# Nanobody mutations at an adenine methyltransferase interface

The target was an adenine methyltransferase, or possibly one domain of it. The binding site centred on a helical stretch near its C-terminus, where exposed hydrophobic side chains lay beside acidic ones, and extended to nearby strands and an N-terminal helix and loop.

Target sequence: MNTSFERAKNSTDEWYTPRYIIDALGEFDTDPCSPMVPPFKTANTMYNKENDGLVQEWVGRVWLNPPYSRPLINKFIERMVKHNNGIALVFNRLDSKLFQEQLLDKATSMLIMKGRIKFLRDSGEQGGSAGCGSVLFAFGEENDLSLMASGIEGKYIQLK

Starting nanobody (VHH): QVQLQESGGGLVQAGGSLRLSCVASGRIDSGWAMVWFRQAPGKERKFVAAIYQEITNAAESVKGRFTISRDNAKNTVHLQMNSLKPEDTAVYYCHSFKAATRPTYWGKGTQVTVSS

Here is the predicted structure of the unmutated complex.
């Protein structure tokens, strides 16, 4: 029996997005929170913790899979809200102040994903499932349309 | 290759209704999103409504007044426009894309004019 699923989600700040999610959502221009050694390209320009994506220019459509360490997750989400052109992948934590005030109140739409995502490990191999469900938040019209038409299993909800 | 042709525009008095149609040629199935945009003179294009399979979405300014629907048998999407206001005056464009694909397709537009 593998009991490490929940422990693994916080052992590093690098959980890799499965390719099918990026493929379903279209091309992104900026990924400010790339892993140090990404298993595939998520965006045209990718920053990691050595570059500090918060001080870089965010161009065009942003893919955001933020680190879950505080205060970093707050800063990245707040930056996405101001940028207002992208898609954020976050764990479903409806009771948090960040989730309510920055995501639910500010995003254009959301997709509550059905089931749990199996994230990739550093090797590109499929890892264990996340300890909780995942939600995609779209900011801006283009990203809302991409999310709506993505074909990703889940419940699409228009927020604005 | 897909071609889109809008129809059903025209002149209507405020409070009236129009039904726009967009007929797609080429190979379009339920995996394609169909979108209506509109552009008033001197303004940027604005989103109106979208349909993907059974999922629909509409701009806040038209919710409750405009309804998008799809007839897959005829390769046609419709925009039922009720309670029209002068501010709805614009060229209405049909737009189509398949999820995660480029390129996308645009129709040539149909004029809607709402007189007070």
């Amino acid at each position: 029996m593998n009991t490490s699923f929940e422990r693994a989600k916080n052992s590093t700040d690098e959980w890799y997005t499965p390719r099918y999610i990026i493929d379903a959502l279209g091309e992104f221009d900026t990924d400010p929170c790339s892993p140090m050694v990404p298993p595939f390209k998520t965006a045209n320009t990718m920053y990691n913790k050595e570059n500090d994506g918060l001080v870089q220019e965010w161009v065009g459509r942003v893919w955001l899979n933020p680190p879950y360490s505080r205060p970093l997750i707050n800063k990245f989400i707040e930056r996405m809200v101001k940028h207002n052109n992208g898609i954020a992948l976050v764990f479903n934590r409806l009771d948090s102040k960040l989730f309510q005030e920055q995501l639910l109140d500010k995003a254009t739409s959301m997709l509550i994903m059905k089931g749990r995502i199996k994230f990739l490990r550093d090797s590109g191999e499929q890892g264990g499932s996340a300890g909780c469900g995942s939600v995609l938040f779209a900011f801006g019209e283009e990203n809302d349309l991409s999310l709506m038409a993505s074909g990703i299993e889940g419940k699409y909800i228009q927020l604005k | 290759q897909v071609q889109l042709q809008e129809s059903g525009g025209g002149l209507v008095q405020a409070g009236g209704s129009l039904r726009l149609s967009c007929v797609a040629s080429g190979r379009i199935d339920s995996g394609w999103a169909m979108v209506w945009f509109r552009q008033a003179p001197g303004k940027e294009r604005k989103f109106v409504a979208a349909i993907y399979q059974e999922i629909t979405n509409a701009a806040e300014s038209v919710k409750g007044r405009f309804t998008i629907s799809r007839d897959n048998a005829k390769n046609t999407v419709h925009l039922q426009m009720n309670s029209l206001k002068p501010e709805d005056t614009a060229v209405y464009y049909c737009h189509s894309f398949k999820a995660a694909t480029r390129p996308t397709y645009w129709g040539k537009g149909t004029q809607v004019t709402v007189s007070s």

All structures and binding outcomes here were predicted by computer, not measured. Numbering is sequential along each chain and follows no antibody scheme.

The starting nanobody met target Leu145, Met148 and Ala149 through its CDR2 and CDR3 loops and framework, and CDR2 hydrogen-bonded to target Asp144, Tyr156 and Gln158. A script chose the mutations, all in the nanobody. Each mutant was built from and compared with the reference, the best design up to that point.

## Alanine 50 to leucine and arginine 102 to asparagine

This mutant showed a predicted loss of binding. In CDR2, Ala50 had touched target Met148, and leucine reached Leu145 as well. In CDR3, asparagine removed a positive charge near target Arg61 but only grazed Glu27. The nanobody shifted: its Arg45 gained a salt bridge to target Glu141, while its Tyr52 and Ile55 left Met148. The bulkier leucine may have displaced CDR2, and the starting design remained the reference.

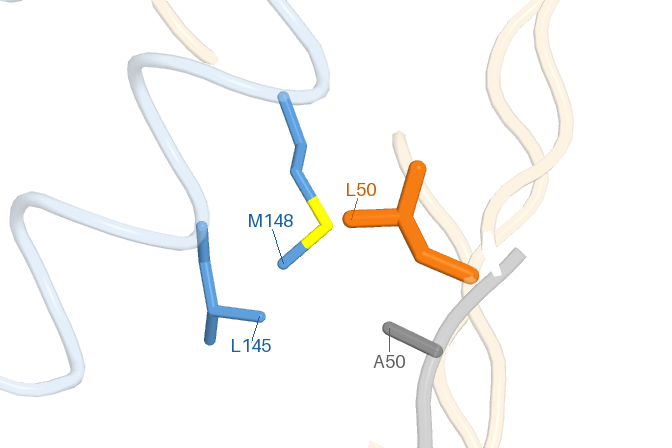
Alanine 50 to leucine beside target Leu145 and Met148, with the old side chain gray, the new one orange and target residues blue. In every panel, a dashed line is a polar contact in that particular model; the description keeps to bonds found in a majority of the models.

## Alanine 33 to tryptophan and alanine 99 to serine

A large predicted loss followed, and the mutant was discarded. Ala33 in CDR1 had brushed target Ala149, and Ala99 in CDR3 had rested on Ser150. The new complex could not be modelled reliably. Tryptophan may have been too large so close to the helix, though serine's added polarity could also have contributed.

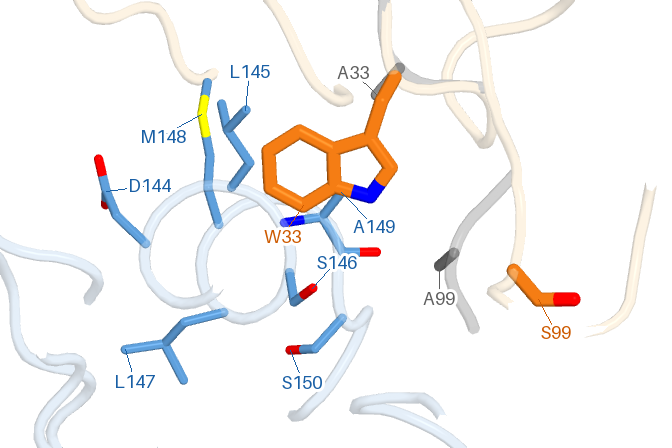
Alanine 33 to tryptophan and alanine 99 to serine, overlaid on the reference pose near target Asp144 to Ser150.

## Tyrosine 52 to methionine and alanine 100 to methionine

Predicted binding suffered a large loss, leaving the reference unchanged. Tyr52 had covered target Met148 and Ala149, while Ala100 had sat against Ala24. No dependable binding mode emerged. Flexible methionine may have been a poor substitute for either a flat ring or a compact methyl group.

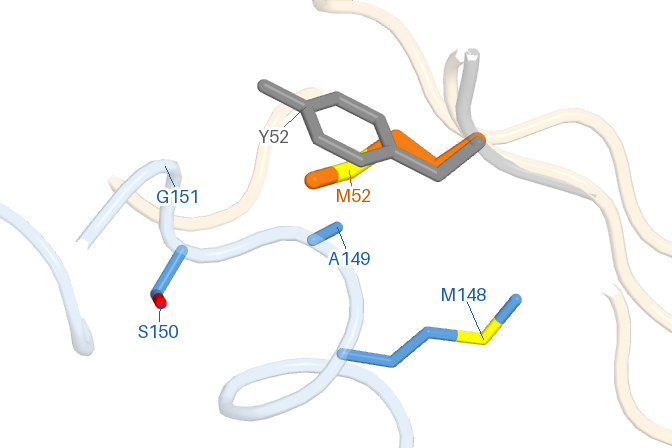
Tyrosine 52 to methionine, overlaid on the reference pose near target Met148, Ala149, Ser150 and Gly151.

## Threonine 56 to tyrosine and arginine 102 to phenylalanine

The result was a predicted loss, and neither mutation was kept. Thr56 in CDR2 had made only marginal contact with target Met148, and Arg102 had lain near target Arg61. The mutant's placement was uncertain. Removing the like-charge pairing brought no net benefit, perhaps because arginine also suited the nearby target Glu27 and Glu142.

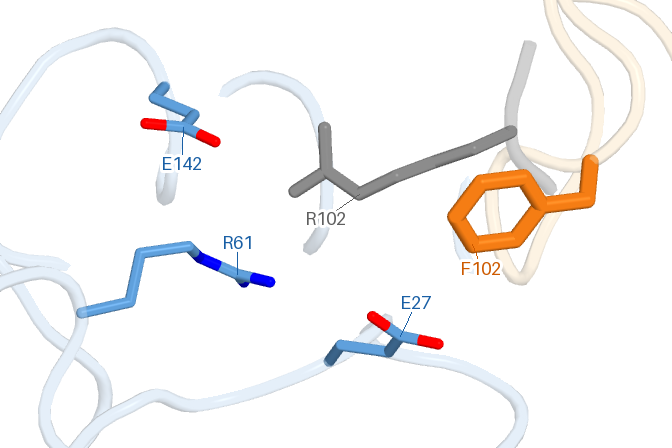
Arginine 102 to phenylalanine near target Glu27, Arg61 and Glu142.

## Threonine 56 to aspartate and phenylalanine 97 to leucine

This pair produced a large predicted loss and was dropped. Phe97 in CDR3 had packed against target Leu145 and Ala149, whereas Thr56 was peripheral. With no trustworthy structure, the cause remained open. Leucine offered less packing surface than the ring, and aspartate brought negative charge toward an already acidic site.

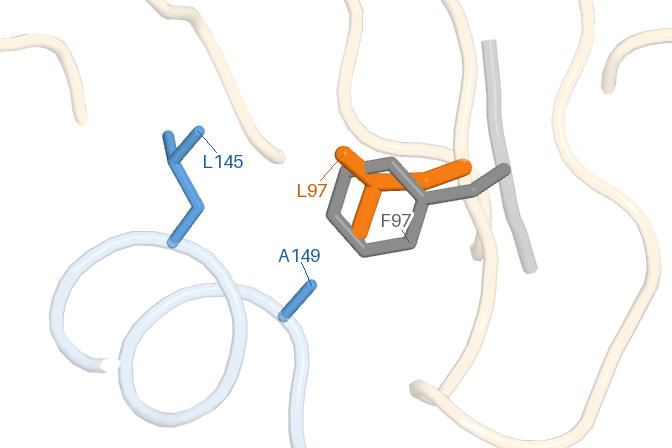
Phenylalanine 97 to leucine beside target Leu145 and Ala149.

## Alanine 50 to serine and alanine 58 to serine

Although both changes were small, the predicted loss was large, and the reference stood. Ala50 had contacted target Met148, and the backbone of Ala58 had hydrogen-bonded to Gln158. The mutant had no well-defined position on the target. Serine could in principle retain a backbone bond, so an unpaired hydroxyl against the methionine was a plausible but untested explanation.

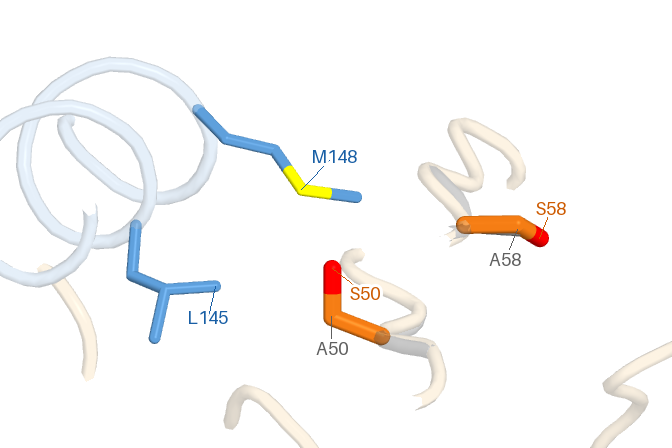
Alanine 50 to serine and alanine 58 to serine, overlaid on the reference pose with target Leu145 and Met148.

## Isoleucine 55 to glutamate and alanine 100 to glutamate

These mutations led to a large predicted loss and were not retained. Ile55 in CDR2 had lain against target Met148 and Tyr156, and Ala100 against Ala24. The new interface could not be resolved. Both nonpolar contacts were exchanged for carboxylates, which are costly to bury and might have been repelled by the target's acidic residues.

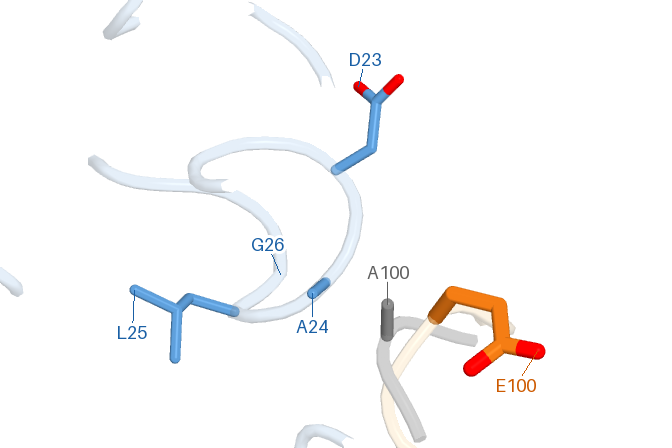
Alanine 100 to glutamate, overlaid on the reference pose near target Asp23, Ala24, Leu25 and Gly26.

## Isoleucine 55 to valine and phenylalanine 97 to isoleucine

The mutant was set aside after a large predicted loss. Both positions stayed hydrophobic, yet the modelled binding mode was unreliable. Smaller side chains may have left gaps where Ile55 had met target Met148 and Tyr156, or where Phe97 had met Leu145 and Ala149.

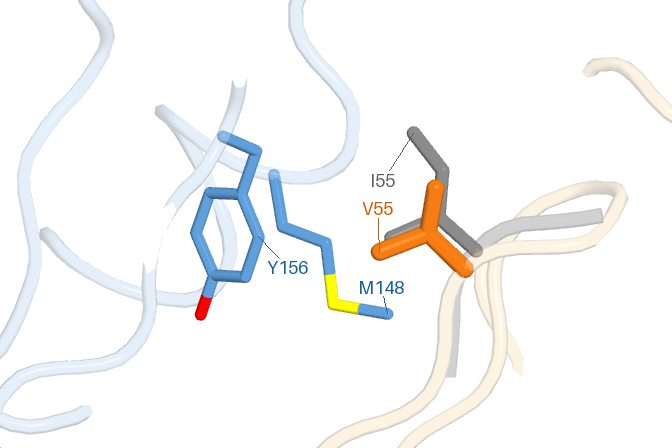
Isoleucine 55 to valine beside target Met148 and Tyr156.

## Threonine 56 to methionine and alanine 99 to phenylalanine

A large loss was predicted, so the starting design stayed the reference. Thr56 had scarcely reached target Met148, while Ala99 had fitted against Ser150. No convincing complex was obtained. A phenyl ring may have crowded the end of the target helix, although the methionine's effect could not be separated.

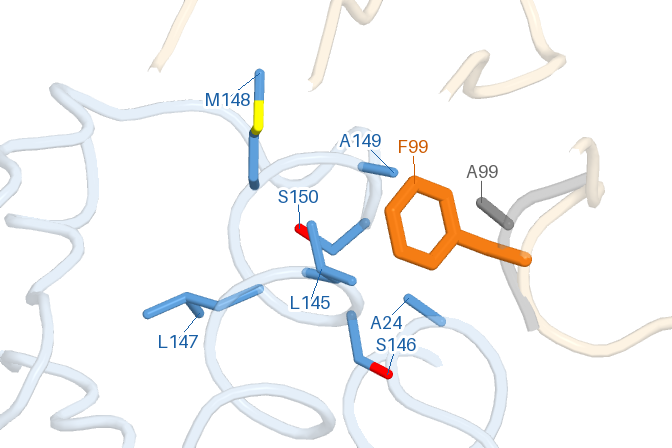
Alanine 99 to phenylalanine, overlaid on the reference pose near target Ala24 and Leu145 to Ser150.

## Tyrosine 52 to phenylalanine and alanine 100 to proline

This mutant gave a predicted gain and became the reference. Phe52 preserved the packing on target Met148 and Ala149, suggesting that the tyrosine hydroxyl was dispensable. Pro100 kept the contact with target Ala24 and added one with Asp23. Proline restricts backbone motion and may have steadied CDR3, but neither mutation was tested alone.

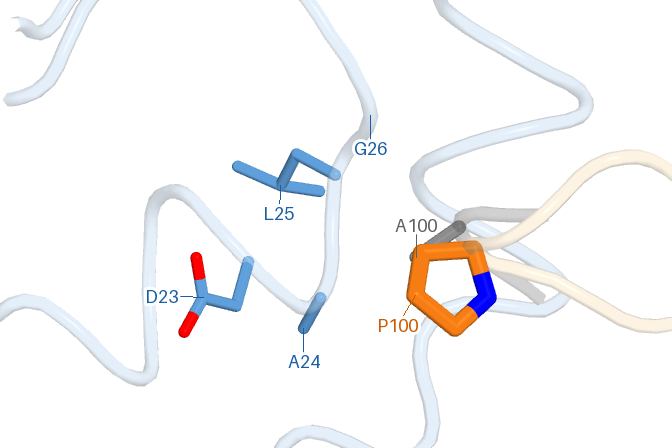
Alanine 100 to proline beside target Asp23, Ala24, Leu25 and Gly26.

## Phenylalanine 97 to tyrosine and threonine 104 to glutamine

Against the new reference, the pair showed a large predicted loss and was discarded. Phe97 had packed on target Leu145 and Ala149, whereas Thr104 in CDR3 had made no lasting contact. The mutant could not be placed with confidence. Tyrosine was the likelier cause, since it introduced a hydroxyl at a hydrophobic contact.

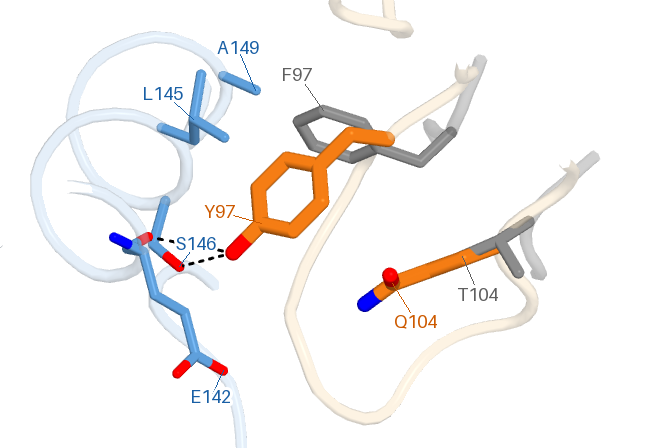
Phenylalanine 97 to tyrosine and threonine 104 to glutamine, with target Glu142, Leu145, Ser146 and Ala149.

## Isoleucine 55 to leucine and phenylalanine 97 to tyrosine

The predicted loss was again large, and the reference was retained. The structure was too uncertain to assign contacts. Leucine kept the volume of Ile55 but moved its branch point, possibly altering the fit to target Met148 and Tyr156. Tyr97, shared with the previous mutant, may again have disturbed packing on target Leu145.

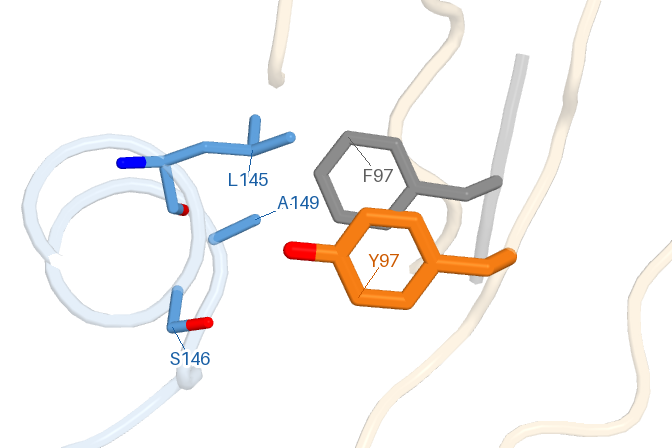
Phenylalanine 97 to tyrosine beside target Leu145, Ser146 and Ala149.

## Phenylalanine 52 to tyrosine and asparagine 57 to threonine

These changes brought a predicted loss and were not carried forward. The restored Tyr52 still covered target Met148 and Ala149. Asn57 in CDR2 had hydrogen-bonded to target Asp144 and Tyr156 and touched Gln158, but threonine merely skimmed Glu141.

The nanobody moved, bringing its framework Phe37 and Phe47 onto target Glu142 and its Ala50 from Met148 to Leu145. Ile55 left target Tyr156, and Ala58 lost its backbone bond to Gln158. The asparagine amide had probably anchored this edge, though the reversion at 52 may have shared in the loss.

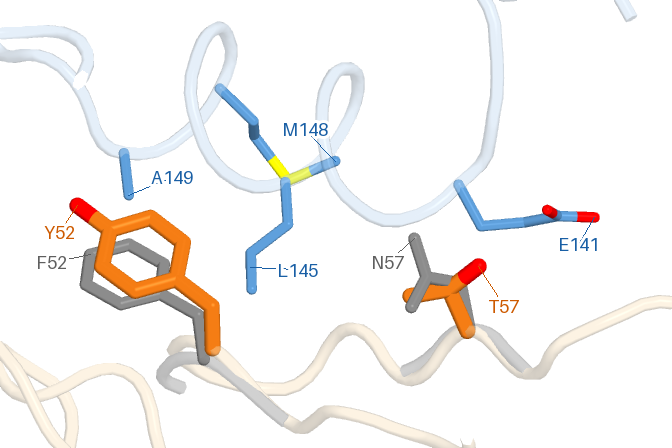
Phenylalanine 52 to tyrosine and asparagine 57 to threonine, with the reference nanobody overlaid on the new pose near target Glu141, Leu145, Met148 and Ala149.

## Alanine 58 to tyrosine and phenylalanine 97 to tyrosine

This combination incurred a large predicted loss and left the reference in place. Its orientation on the target was unclear. A bulky ring at 58 could have disturbed the backbone bond to target Gln158, but the recurring Tyr97, at the contact with Leu145 and Ala149, might have been enough alone.

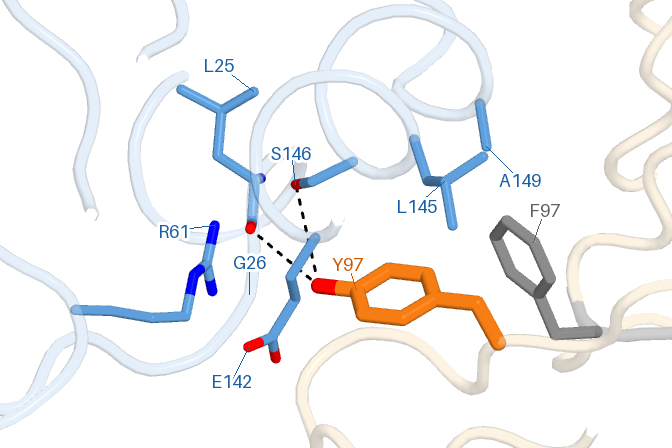
Phenylalanine 97 to tyrosine among target Leu25, Gly26, Arg61, Glu142, Leu145, Ser146 and Ala149.

## Phenylalanine 52 to aspartate and phenylalanine 97 to tyrosine

Another large predicted loss resulted, and both mutations were dropped. The two phenylalanines had together covered target Leu145, Met148 and Ala149, and no credible arrangement appeared without them. Aspartate put a short, charged group at a nonpolar surface. Tyr97 had now accompanied large losses with four different partners, implicating its hydroxyl without isolating it.

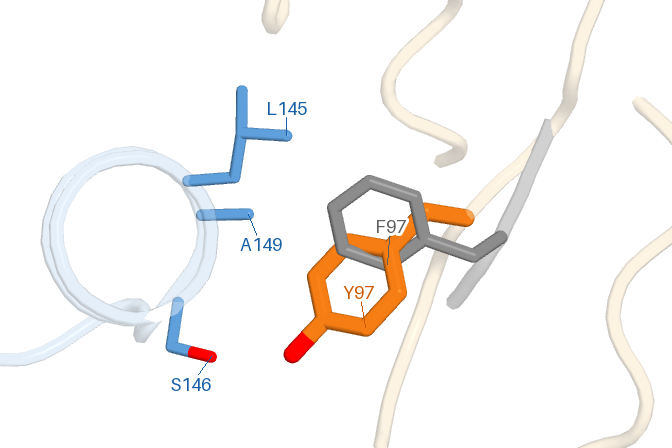
Phenylalanine 97 to tyrosine, overlaid on the reference pose near target Leu145, Ser146 and Ala149.

## Proline 103 to arginine and threonine 104 to glutamine

A large predicted gain made this mutant the reference. Neither CDR3 position contacted the target consistently, before or after, so direct contacts did not explain the result. Elsewhere in the loop, Phe97 left target Ala149 and gained Glu142 and Ser146, Ala99 gained Ser146, and Pro100 lost Asp23.

Replacing the proline may have let CDR3 settle differently, and arginine may have complemented the acidic site from a distance. Gln104's presence here also supported Tyr97 as the cause of their earlier joint loss.

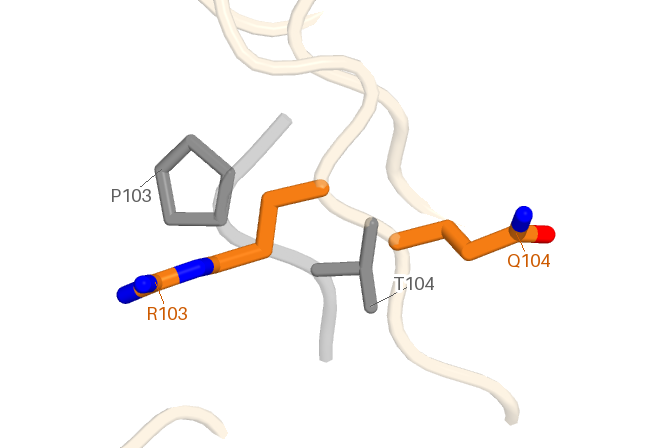
Proline 103 to arginine and threonine 104 to glutamine, with no target residue near enough to be drawn.

## Asparagine 57 to tyrosine and phenylalanine 97 to tryptophan

The mutant showed a large predicted loss and was not kept. Asn57 had nestled against target Met148, Tyr156 and Gln158, hydrogen-bonding to Tyr156, while Phe97 had lain on Glu142, Leu145 and Ser146. No reliable interface was found. Either enlarged side chain might have overfilled its space, and position 57 also lost its amide.

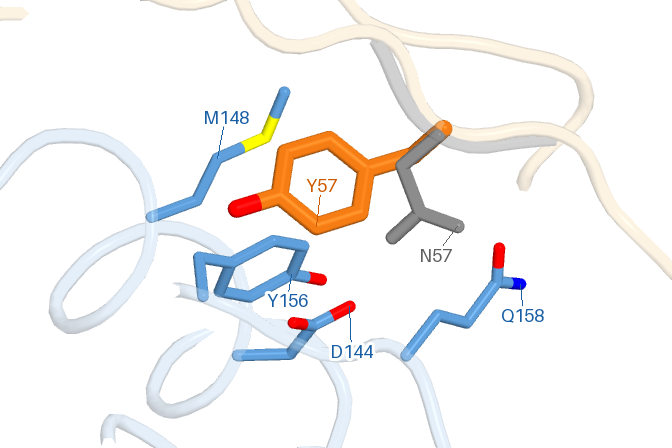
Asparagine 57 to tyrosine, overlaid on the reference pose near target Asp144, Met148, Tyr156 and Gln158.

## Phenylalanine 52 to proline and phenylalanine 97 to methionine

The reference held, as this pair gave a large predicted loss. It removed the rings that had covered target Met148 and Ala149 from CDR2, and Glu142, Leu145 and Ser146 from CDR3. The resulting complex was poorly defined. Proline may have distorted CDR2, and methionine probably could not reproduce the phenyl ring's shape.

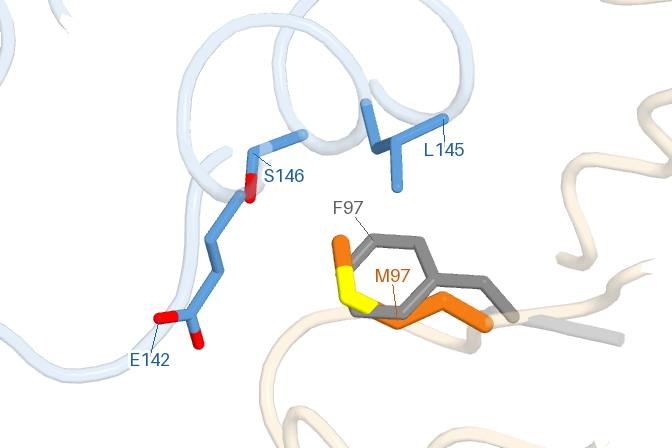
Phenylalanine 97 to methionine beside target Glu142, Leu145 and Ser146.

## The resulting design

The best design combined tyrosine 52 to phenylalanine, alanine 100 to proline, proline 103 to arginine and threonine 104 to glutamine. It showed a large predicted gain over the start, with a confidently modelled interface.

Final sequence: QVQLQESGGGLVQAGGSLRLSCVASGRIDSGWAMVWFRQAPGKERKFVAAIFQEITNAAESVKGRFTISRDNAKNTVHLQMNSLKPEDTAVYYCHSFKAPTRRQYWGKGTQVTVSS

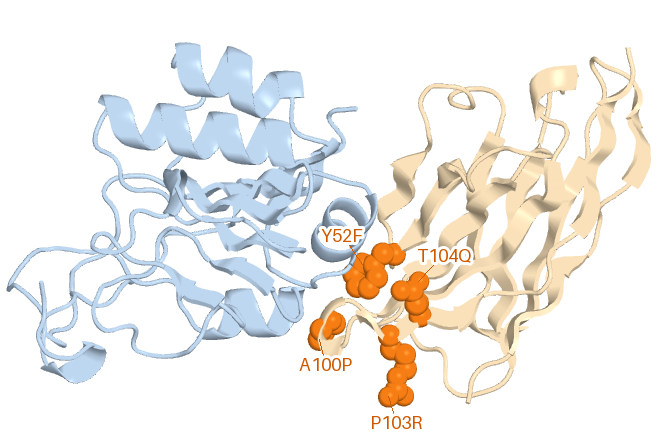
The whole final complex, with the target pale blue, the nanobody pale orange and side chains that differ from the start as orange spheres.

## What the predictions favored

The predictions favored closely fitted hydrophobic cover of the target helix. Nanobody Phe97 and Val35 met target Leu145, while Ala50, Phe52 and Ile55 surrounded Met148. Around this core, they favored compact side chains at 99 and 100, facing target Ser146, Ala149 and Ala24.

Polar contacts secured the edges. Nanobody Asn57 hydrogen-bonded to target Tyr156, and the Ala58 backbone to Gln158. Arg102, despite lying near target Arg61, formed a salt bridge with Glu142 and a hydrogen bond to the Glu27 backbone. Arg103 and Gln104 were favored together without steady target contact.

Because mutations came in pairs, preferences at single positions remained inferences. The predictions argued most consistently against replacing Phe97, even with tyrosine. They also disfavored giving up the ring at 52, Ile55 or Asn57, enlarging the alanines at 33, 50, 58 and 99, and bringing acidic side chains to this interface.